# Designing a minibinder against a KOW domain-containing protein

The target is a KOW domain-containing protein from a marine sediment metagenome, and the sequence used here may be just one domain of it. The site consists mainly of strands and loops, with a short helical stretch at its edge. The binder is a helical miniprotein of 91 residues.

Target sequence: MLEIAPASEFKLRPGMLVLGKVNHTQVPGKISRITRGEVVVDFSGTGYGFTKAMRRRNLQVVLTRKARII

Starting binder: SRIKREGLQHLDEVIASLEKNGYGSKKNRLYQEVKAVRRDLKKGLISIGEAWIRLSFAYIEFEDQINAEVKAVMRKAINWLNIKAKELANQ

The two are predicted to dock like this:
């Protein structure tokens, strides 16, 4: 059911659903903002209360029924 | 197992809350996803960790479309699954 792929394979945009690797754990989140070298991911609302700037290498895009097209 | 049974109980509470609050339609995508997560967990097709991830994404996608009662029940289930997934990962 859940399909994922490395974030490096996609043109990232705010609102995309991602898994972020945080302390050896894949944590669900949503892209809030994209900067030149990092992706700001909002992990709040799922038991975590933080937003974190992450490198693309630590993100996987979720390919749901609303998954990224690019 | 006891963890799996407790996980199913939390998902049943989410399903019941959705039904009580008018979101229990066959056409409601959140309702159908939570039921699918429960079914897959009961059948042993997904782990507790996978259930946590799927329920979390369902919450993230649909939180703006549900009332505070349903949000609270979903967050409770998500928090429980998170804790248990971490416990199982450390065994």
């Amino acid at each position: 059911m859940l399909e994922i792929a490395p974030a490096s394979e996609f043109k990232l945009r705010p609102g995309m659903l991602v898994l972020g690797k945080v302390n050896h754990t894949q944590v669900p989140g949503k892209i809030s903002r994209i900067t030149r070298g990092e992706v700001v991911v909002d992990f709040s609302g799922t038991g975590y209360g933080f937003t974190k700037a992450m490198r693309r290498r630590n993100l996987q895009v979720v390919l749901t029924r609303k998954a990224r097209i690019i | 197992s006891r963890i799996k049974r407790e996980g199913l109980q939390h998902l049943d509470e989410v399903i019941a809350s959705l039904e009580k609050n008018g979101y229990g339609s066959k056409k409601n995508r959140l309702y159908q996803e939570v039921k699918a997560v429960r079914r897959d967990l009961k059948k042993g097709l997904i782990s507790i960790g996978e259930a946590w991830i799927r329920l979390s994404f369902a919450y993230i996608e649909f939180e703006d479309q549900i009332n505070a009662e349903v949000k609270a029940v979903m967050r409770k289930a998500i928090n429980w699954l998170n804790i248990k997934a971490k416990e199982l990962a450390n065994q």

All structures and binding effects described here are computed, and none is a laboratory measurement. Each candidate carries one or more replacements in the binder and is compared with the parent, the best design up to that point.

## p.Tyr59Asn

Q: What does p.Tyr59Asn, in the binder's third helix, do?

A: The calculation has no real preference, so the parent stays. Tyrosine rests against target Gly45, whereas asparagine hydrogen-bonds to that residue's backbone, and binder Ser56 loses touch with target Thr46. The gains and losses may simply cancel.

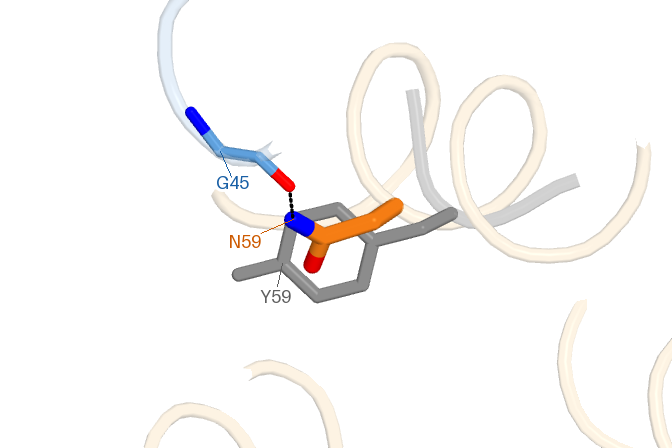
The p.Tyr59Asn replacement beside target Gly45, with the old side chain in gray, the new one in orange and the target in blue. In every panel, a dashed line is a polar contact in that particular model; some don't hold up in repeat predictions, and the text doesn't count them.

## p.Phe57Lys

Q: How does p.Phe57Lys, in the same helix, fare?

A: It is strongly disfavored by the calculation and is dropped. Phenylalanine covers a nonpolar patch formed by target Leu2, Leu17, Val18, Leu19, Pro28 and Val62. With lysine, no reliable bound arrangement emerges, probably because this surface offers nothing to compensate a buried charge.

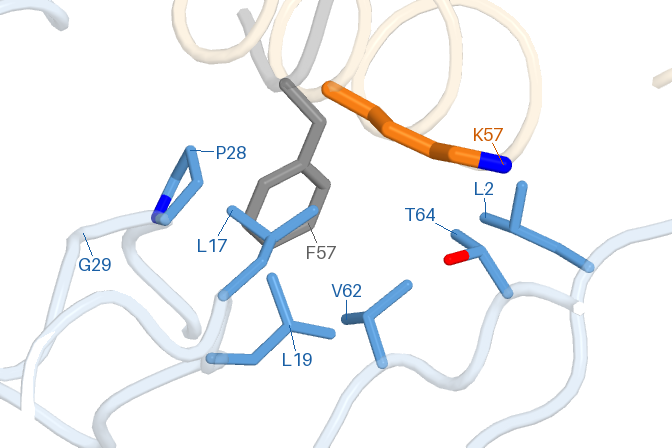
The p.Phe57Lys replacement with target residues including Leu17, Leu19, Pro28 and Val62.

## p.Lys86Arg

Q: What comes of p.Lys86Arg in the fourth helix?

A: The calculation favors it, and this candidate becomes the parent. Lysine hydrogen-bonds to target Tyr48. Arginine keeps that bond, lies against the tyrosine and also hydrogen-bonds to target Thr25. Its broad, flat guanidinium group can serve several partners at once, which plausibly explains the gain.

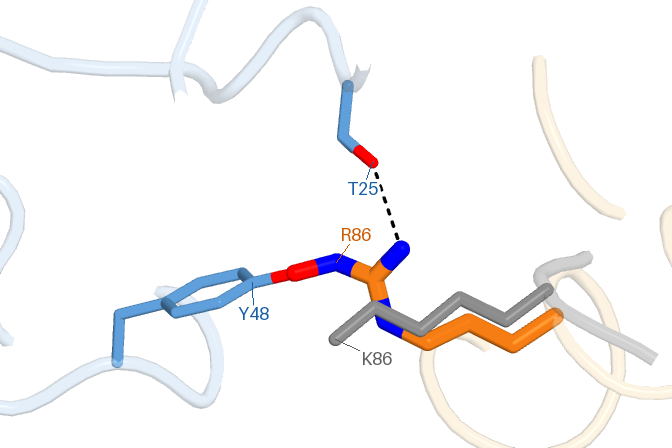
The p.Lys86Arg replacement with target Thr25 and Tyr48.

## p.Arg29Glu/p.Phe57Leu

Q: What happens with p.Arg29Glu/p.Phe57Leu, in the second and third helices?

A: The pair is favored, and both replacements pass into the new parent. Binder Arg29 sits near the like-charged target Arg65, and glutamate removes that likely repulsion without forming a stable contact in this model.

Leucine at 57 covers less than phenylalanine, retaining target Pro28 and Val62, while binder Ile60 and Glu61 now reach target Leu17. Binder Arg86 loses its hydrogen bond to target Tyr48. Charge relief, repacking or both could be responsible, since neither replacement is tested alone.

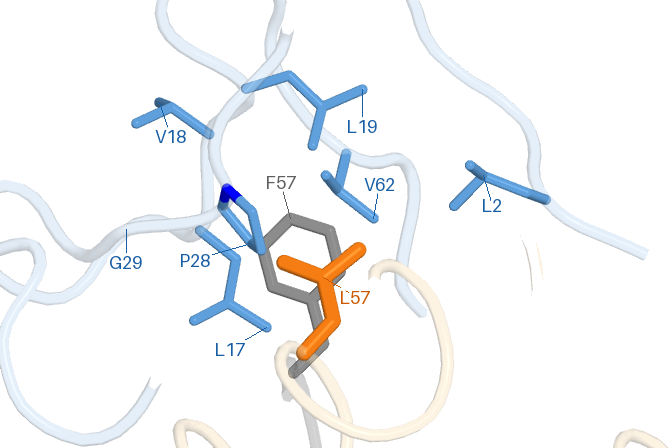
The p.Phe57Leu replacement with target residues including Leu17, Leu19, Pro28 and Val62.

## p.Glu29Leu/p.Arg54Tyr

Q: How does p.Glu29Leu/p.Arg54Tyr compare with the parent?

A: The two come out about level, and the parent is kept. Neither glutamate nor leucine at 29 holds on to the target here. In the third helix, tyrosine at 54 keeps arginine's contact with target Leu2 and adds target Arg68, while binder Glu61 forms a salt bridge with target Arg65. These extra contacts bring no net predicted benefit.

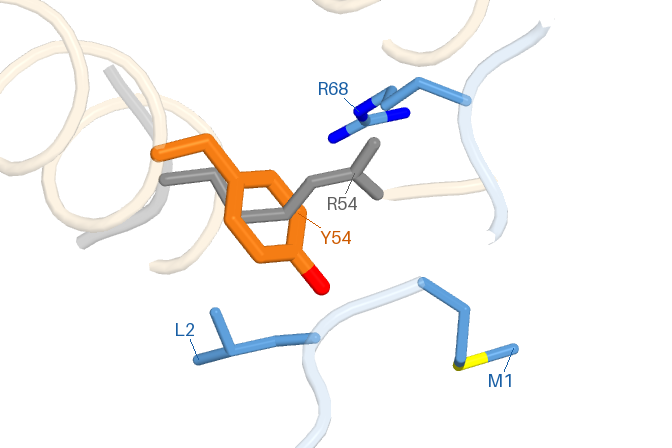
The p.Arg54Tyr replacement with target Met1, Leu2 and Arg68.

## p.Ile53Asp

Q: What is the effect of p.Ile53Asp in the third helix?

A: It is heavily disfavored and goes no further. Isoleucine only grazes target Leu2, Leu19, Gln26 and Pro28, yet with aspartate the model cannot place the binder with confidence. A carboxylate is probably costly to strip of water in such nonpolar surroundings, and aspartate also supports helices poorly. Light contact does not mean that a position accepts anything.

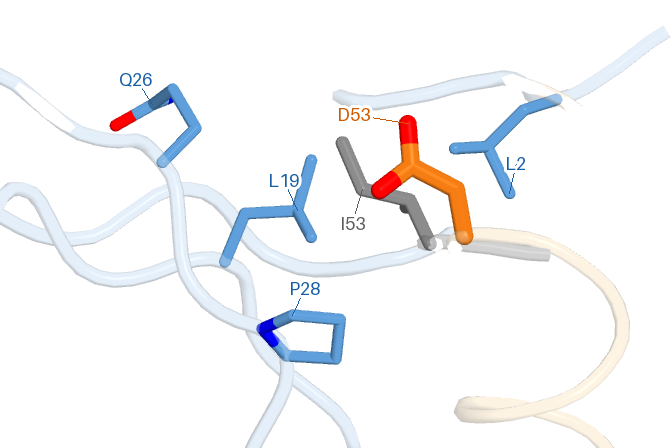
The p.Ile53Asp replacement with target Leu2, Leu19, Gln26 and Pro28.

## p.Glu29Met/p.Leu57Ala

Q: Where does p.Glu29Met/p.Leu57Ala stand?

A: The calculation disfavors it, leaving the parent in place. Methionine at 29 leans on target Arg65, where glutamate has no lasting contact. Alanine at 57 touches target Leu17 but gives up leucine's contacts with target Pro28 and Val62. Binder Trp52 also leaves target Pro28, and binder Glu61 shifts from target Leu17 to Thr64. An underfilled nonpolar patch is a reasonable explanation, though the two replacements cannot be judged separately.

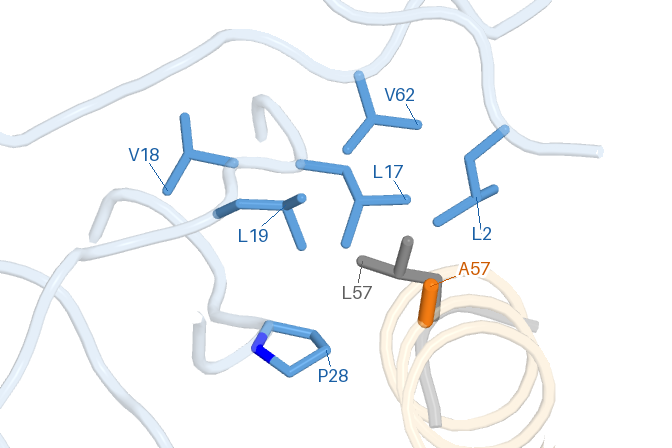
The p.Leu57Ala replacement with target residues including Leu17, Pro28 and Val62.

## p.Glu63Arg

Q: What follows from p.Glu63Arg, in the loop after the third helix?

A: This candidate is strongly favored by the calculation and takes over as the parent. Glutamate has no settled partner on the target. Arginine forms a salt bridge with target Asp42 and a hydrogen bond to the backbone of target Ser44, and binder Asn82 comes to rest on target Tyr48. Reversing the charge appears to turn an idle position into an anchor beside an acidic residue.

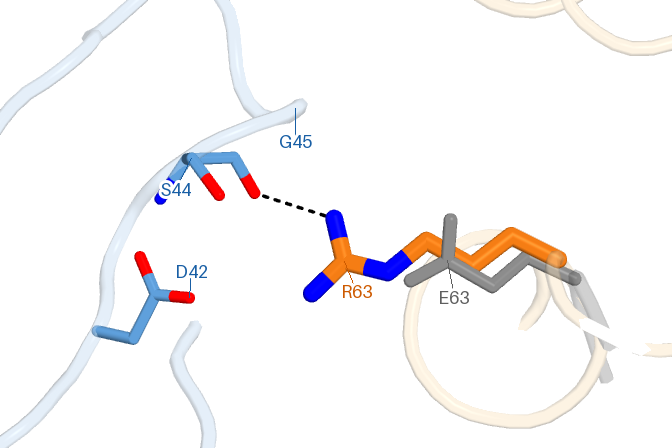
The p.Glu63Arg replacement with target Asp42, Ser44 and Gly45.

## p.Glu33Ala

Q: What does the calculation make of p.Glu33Ala in the second helix?

A: It is neither favored nor disfavored, and the parent stands. Glutamate just brushes target Arg65, and alanine makes no persistent contact. Although the charges are complementary, this glancing encounter seems to contribute little.

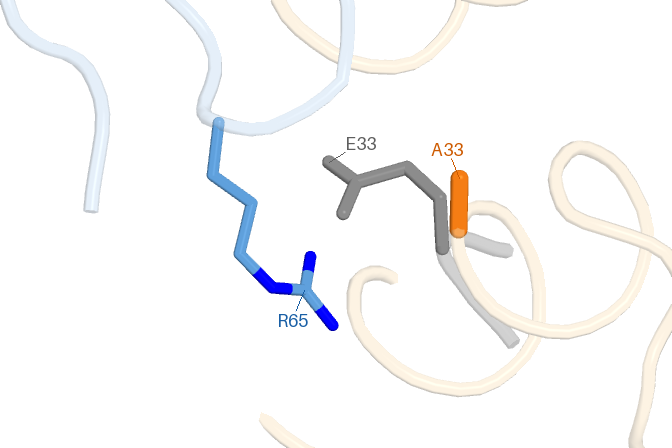
The p.Glu33Ala replacement near target Arg65.

## p.Glu50Met/p.Asn82Phe

Q: How does p.Glu50Met/p.Asn82Phe, in the third and fourth helices, turn out?

A: The result is essentially unchanged, so neither replacement is kept. Methionine at 50 reaches target Leu2, which glutamate does not steadily touch. Phenylalanine at 82 keeps asparagine's contact with target Tyr48 and adds Gly47, while binder Ile60 picks up target Thr46. The added nonpolar contact does not translate into stronger predicted binding.

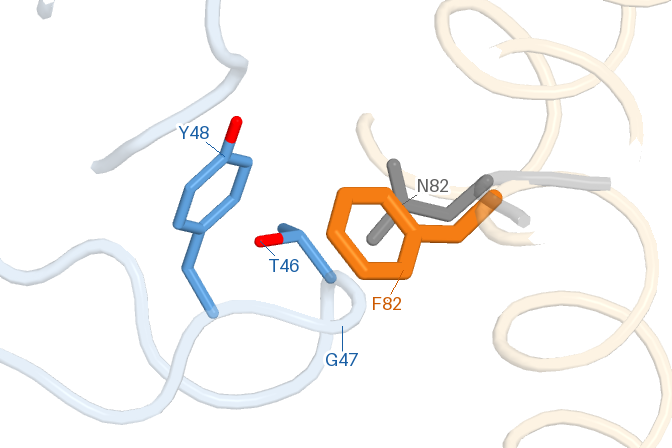
The p.Asn82Phe replacement with target Thr46, Gly47 and Tyr48.

## p.Ile60Glu/p.Ile78Glu

Q: What results from p.Ile60Glu/p.Ile78Glu, also in the third and fourth helices?

A: The calculation strongly disfavors the pair, and the parent remains. Binder Ile60 lies across target Leu17, Pro28, Gly29 and Lys30, and binder Ile78 meets target Thr46. With glutamates there, the model finds no convincing complex. Putting charges into close-packed positions is the likely cause, but the share of each replacement is unknown.

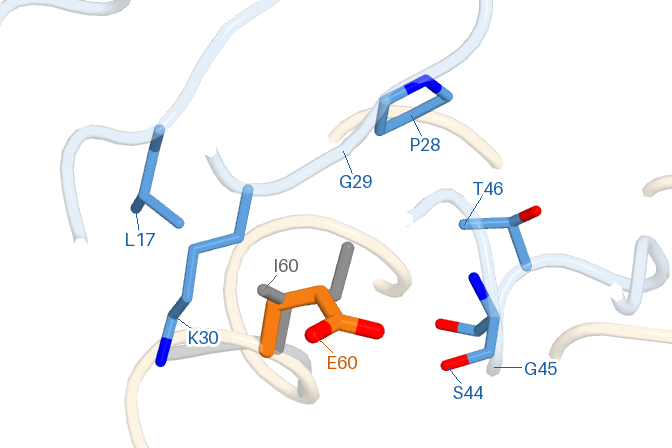
The p.Ile60Glu replacement laid onto the parent's pose, with target residues including Leu17, Pro28, Lys30 and Thr46.

## p.Glu13Asp

Q: How is p.Glu13Asp, in the first helix, judged?

A: The calculation is indifferent, and glutamate stays. Neither side chain engages the target, so shortening this one while keeping its charge has no evident bearing on the interface.

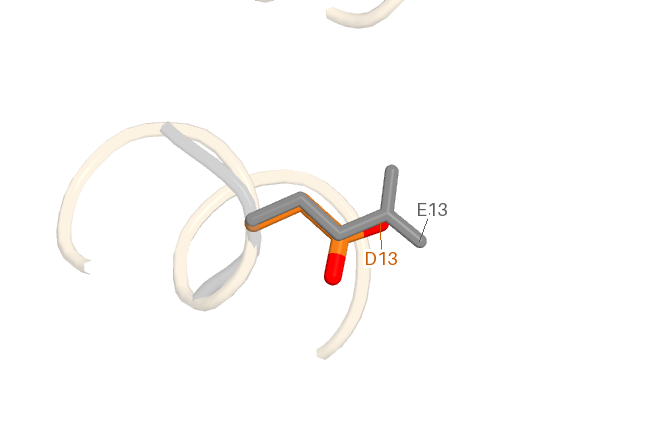
The p.Glu13Asp replacement, with no target residue near enough to draw.

## p.Tyr31Leu

Q: What about p.Tyr31Leu in the second helix?

A: It is about even with the parent and is not adopted. Neither tyrosine nor leucine makes sustained contact with the target, and the binder appears to accommodate either the ring or the branched chain.

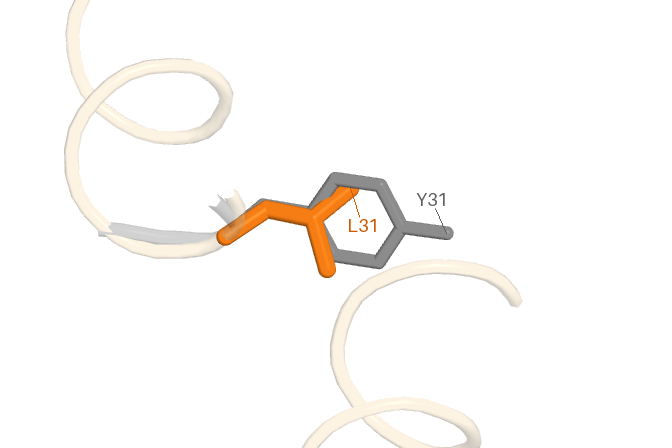
The p.Tyr31Leu replacement, with no target residue within drawing range.

## p.Glu29Trp/p.Glu33Asp

Q: What does p.Glu29Trp/p.Glu33Asp bring?

A: Neither design is favored over the other, so the parent continues. In the current parent's model, binder Glu29 forms a salt bridge with target Lys66. Tryptophan gives that up and lies against target Arg65, while aspartate at 33 turns a faint contact with the same arginine into a salt bridge. The exchange may balance out, or this edge of the site may carry little weight.

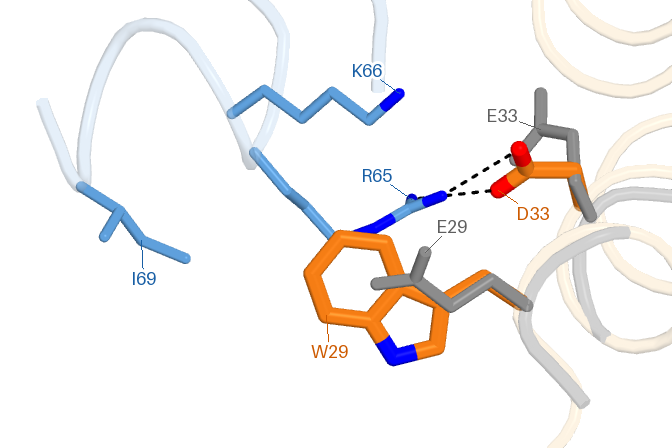
The p.Glu29Trp/p.Glu33Asp replacements with target Arg65, Lys66 and Ile69.

## p.Arg63Tyr

Q: How does the loop replacement p.Arg63Tyr fare?

A: It is sharply disfavored, and arginine is retained. The salt bridge to target Asp42 and the hydrogen bond to the target's Ser44 backbone both vanish, as does binder Asn82's contact with target Tyr48. Tyrosine, like the original glutamate, finds no stable partner. This suggests that the position benefits from arginine's positive charge and hydrogen bonding, beyond the mere removal of an acid.

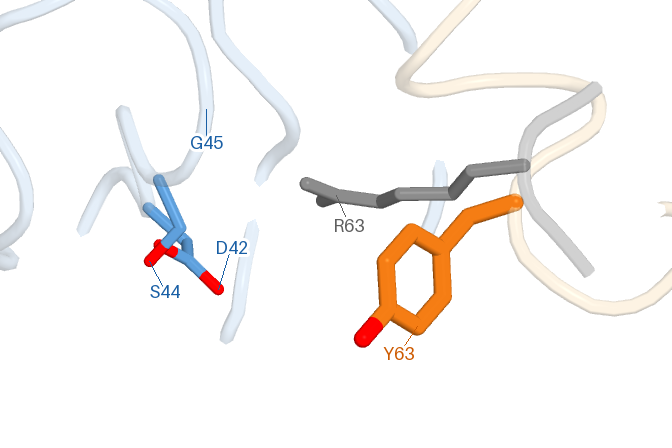
The p.Arg63Tyr replacement with target Asp42, Ser44 and Gly45.

## p.Asn82Trp

Q: What is the outcome of p.Asn82Trp?

A: The calculation disfavors it by a wide margin, and it is set aside. Tryptophan keeps asparagine's contact with target Tyr48 and adds target Thr25, but binder Trp52 loses its own contact with that tyrosine. The large indole may disturb a more useful neighbor. Phenylalanine, tolerated here alongside p.Glu50Met, is smaller and leaves that contact intact.

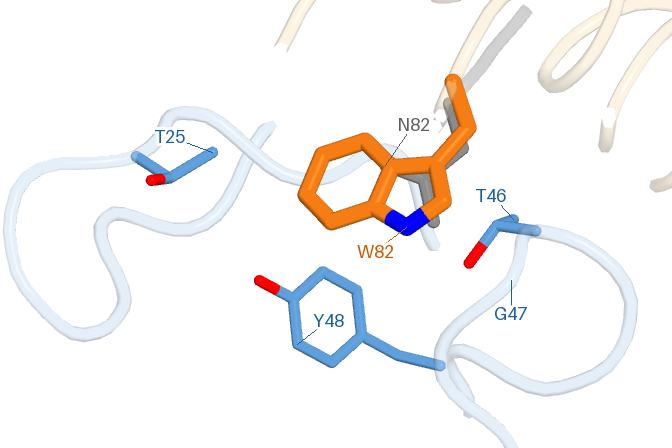
The p.Asn82Trp replacement with target Thr25, Thr46, Gly47 and Tyr48.

## p.Ser56Asn

Q: What happens with p.Ser56Asn in the third helix?

A: It is strongly disfavored by the calculation, so serine stays. Both side chains touch target Pro28 and Thr46, and the differences lie nearby. Binder Leu57 gains target Leu17, but binder Trp52 loses its hydrogen bond to the target's Thr46 backbone, and binder Asn82 leaves target Tyr48. Asparagine may be too large for this spot, nudging the surrounding contacts out of place.

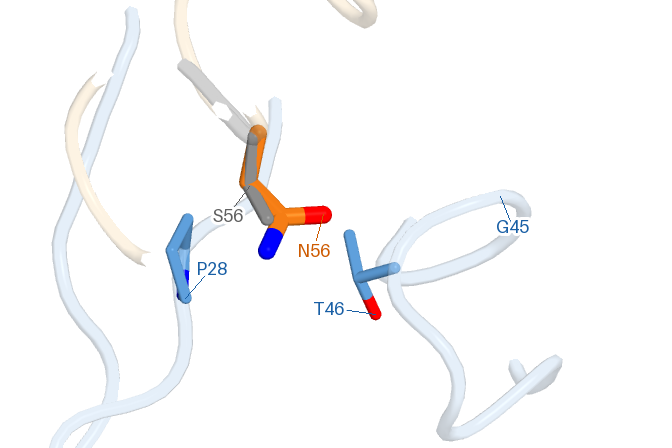
The p.Ser56Asn replacement with target Pro28, Gly45 and Thr46.

## The final design

The best design overall carries p.Arg29Glu/p.Phe57Leu/p.Glu63Arg/p.Lys86Arg. The calculation strongly favors it over the starting binder and predicts its interface with confidence.

Final binder: SRIKREGLQHLDEVIASLEKNGYGSKKNELYQEVKAVRRDLKKGLISIGEAWIRLSLAYIEFRDQINAEVKAVMRKAINWLNIKARELANQ

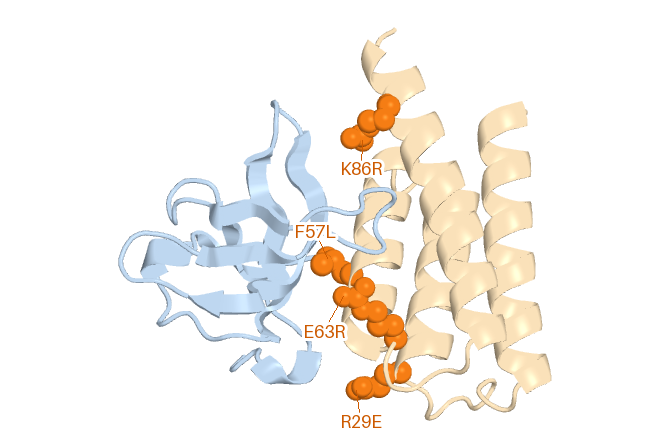
The final complex, with the target in pale blue, the binder in pale orange and the side chains that differ from the start as orange spheres.

## What this target wants from a binder

The predictions favor a largely nonpolar third helix laid over target Pro28, which binder Trp52, Ile53, Ser56, Leu57 and Ile60 all touch. Positions 53, 57 and 60 appear to suit sizeable hydrophobic side chains, and position 56 a small one such as serine. Binder Trp52 also meets target Val27 and Tyr48 and hydrogen-bonds to the target's Thr46 backbone. Binder Tyr59, Ile78 and Asn82 lie along the target loop from Gly45 to Tyr48.

Beside this core, the clearest predicted gain comes from arginine at binder position 63, paired with target Asp42 and the Ser44 backbone. Arginine is also favored over lysine at 86, although it is not among the final model's main contacts. Near target Arg65 and Lys66, an acidic or neutral residue at binder position 29 seems suitable, though that position is never varied alone.

The predictions argue against lysine at binder position 57, aspartate at 53 and glutamates at 60 and 78 together. They also disfavor asparagine at 56, tryptophan at 82 and probably alanine at 57. Extra contacts at the rim bring little computed benefit when the core and the Arg63 anchor are not improved with them.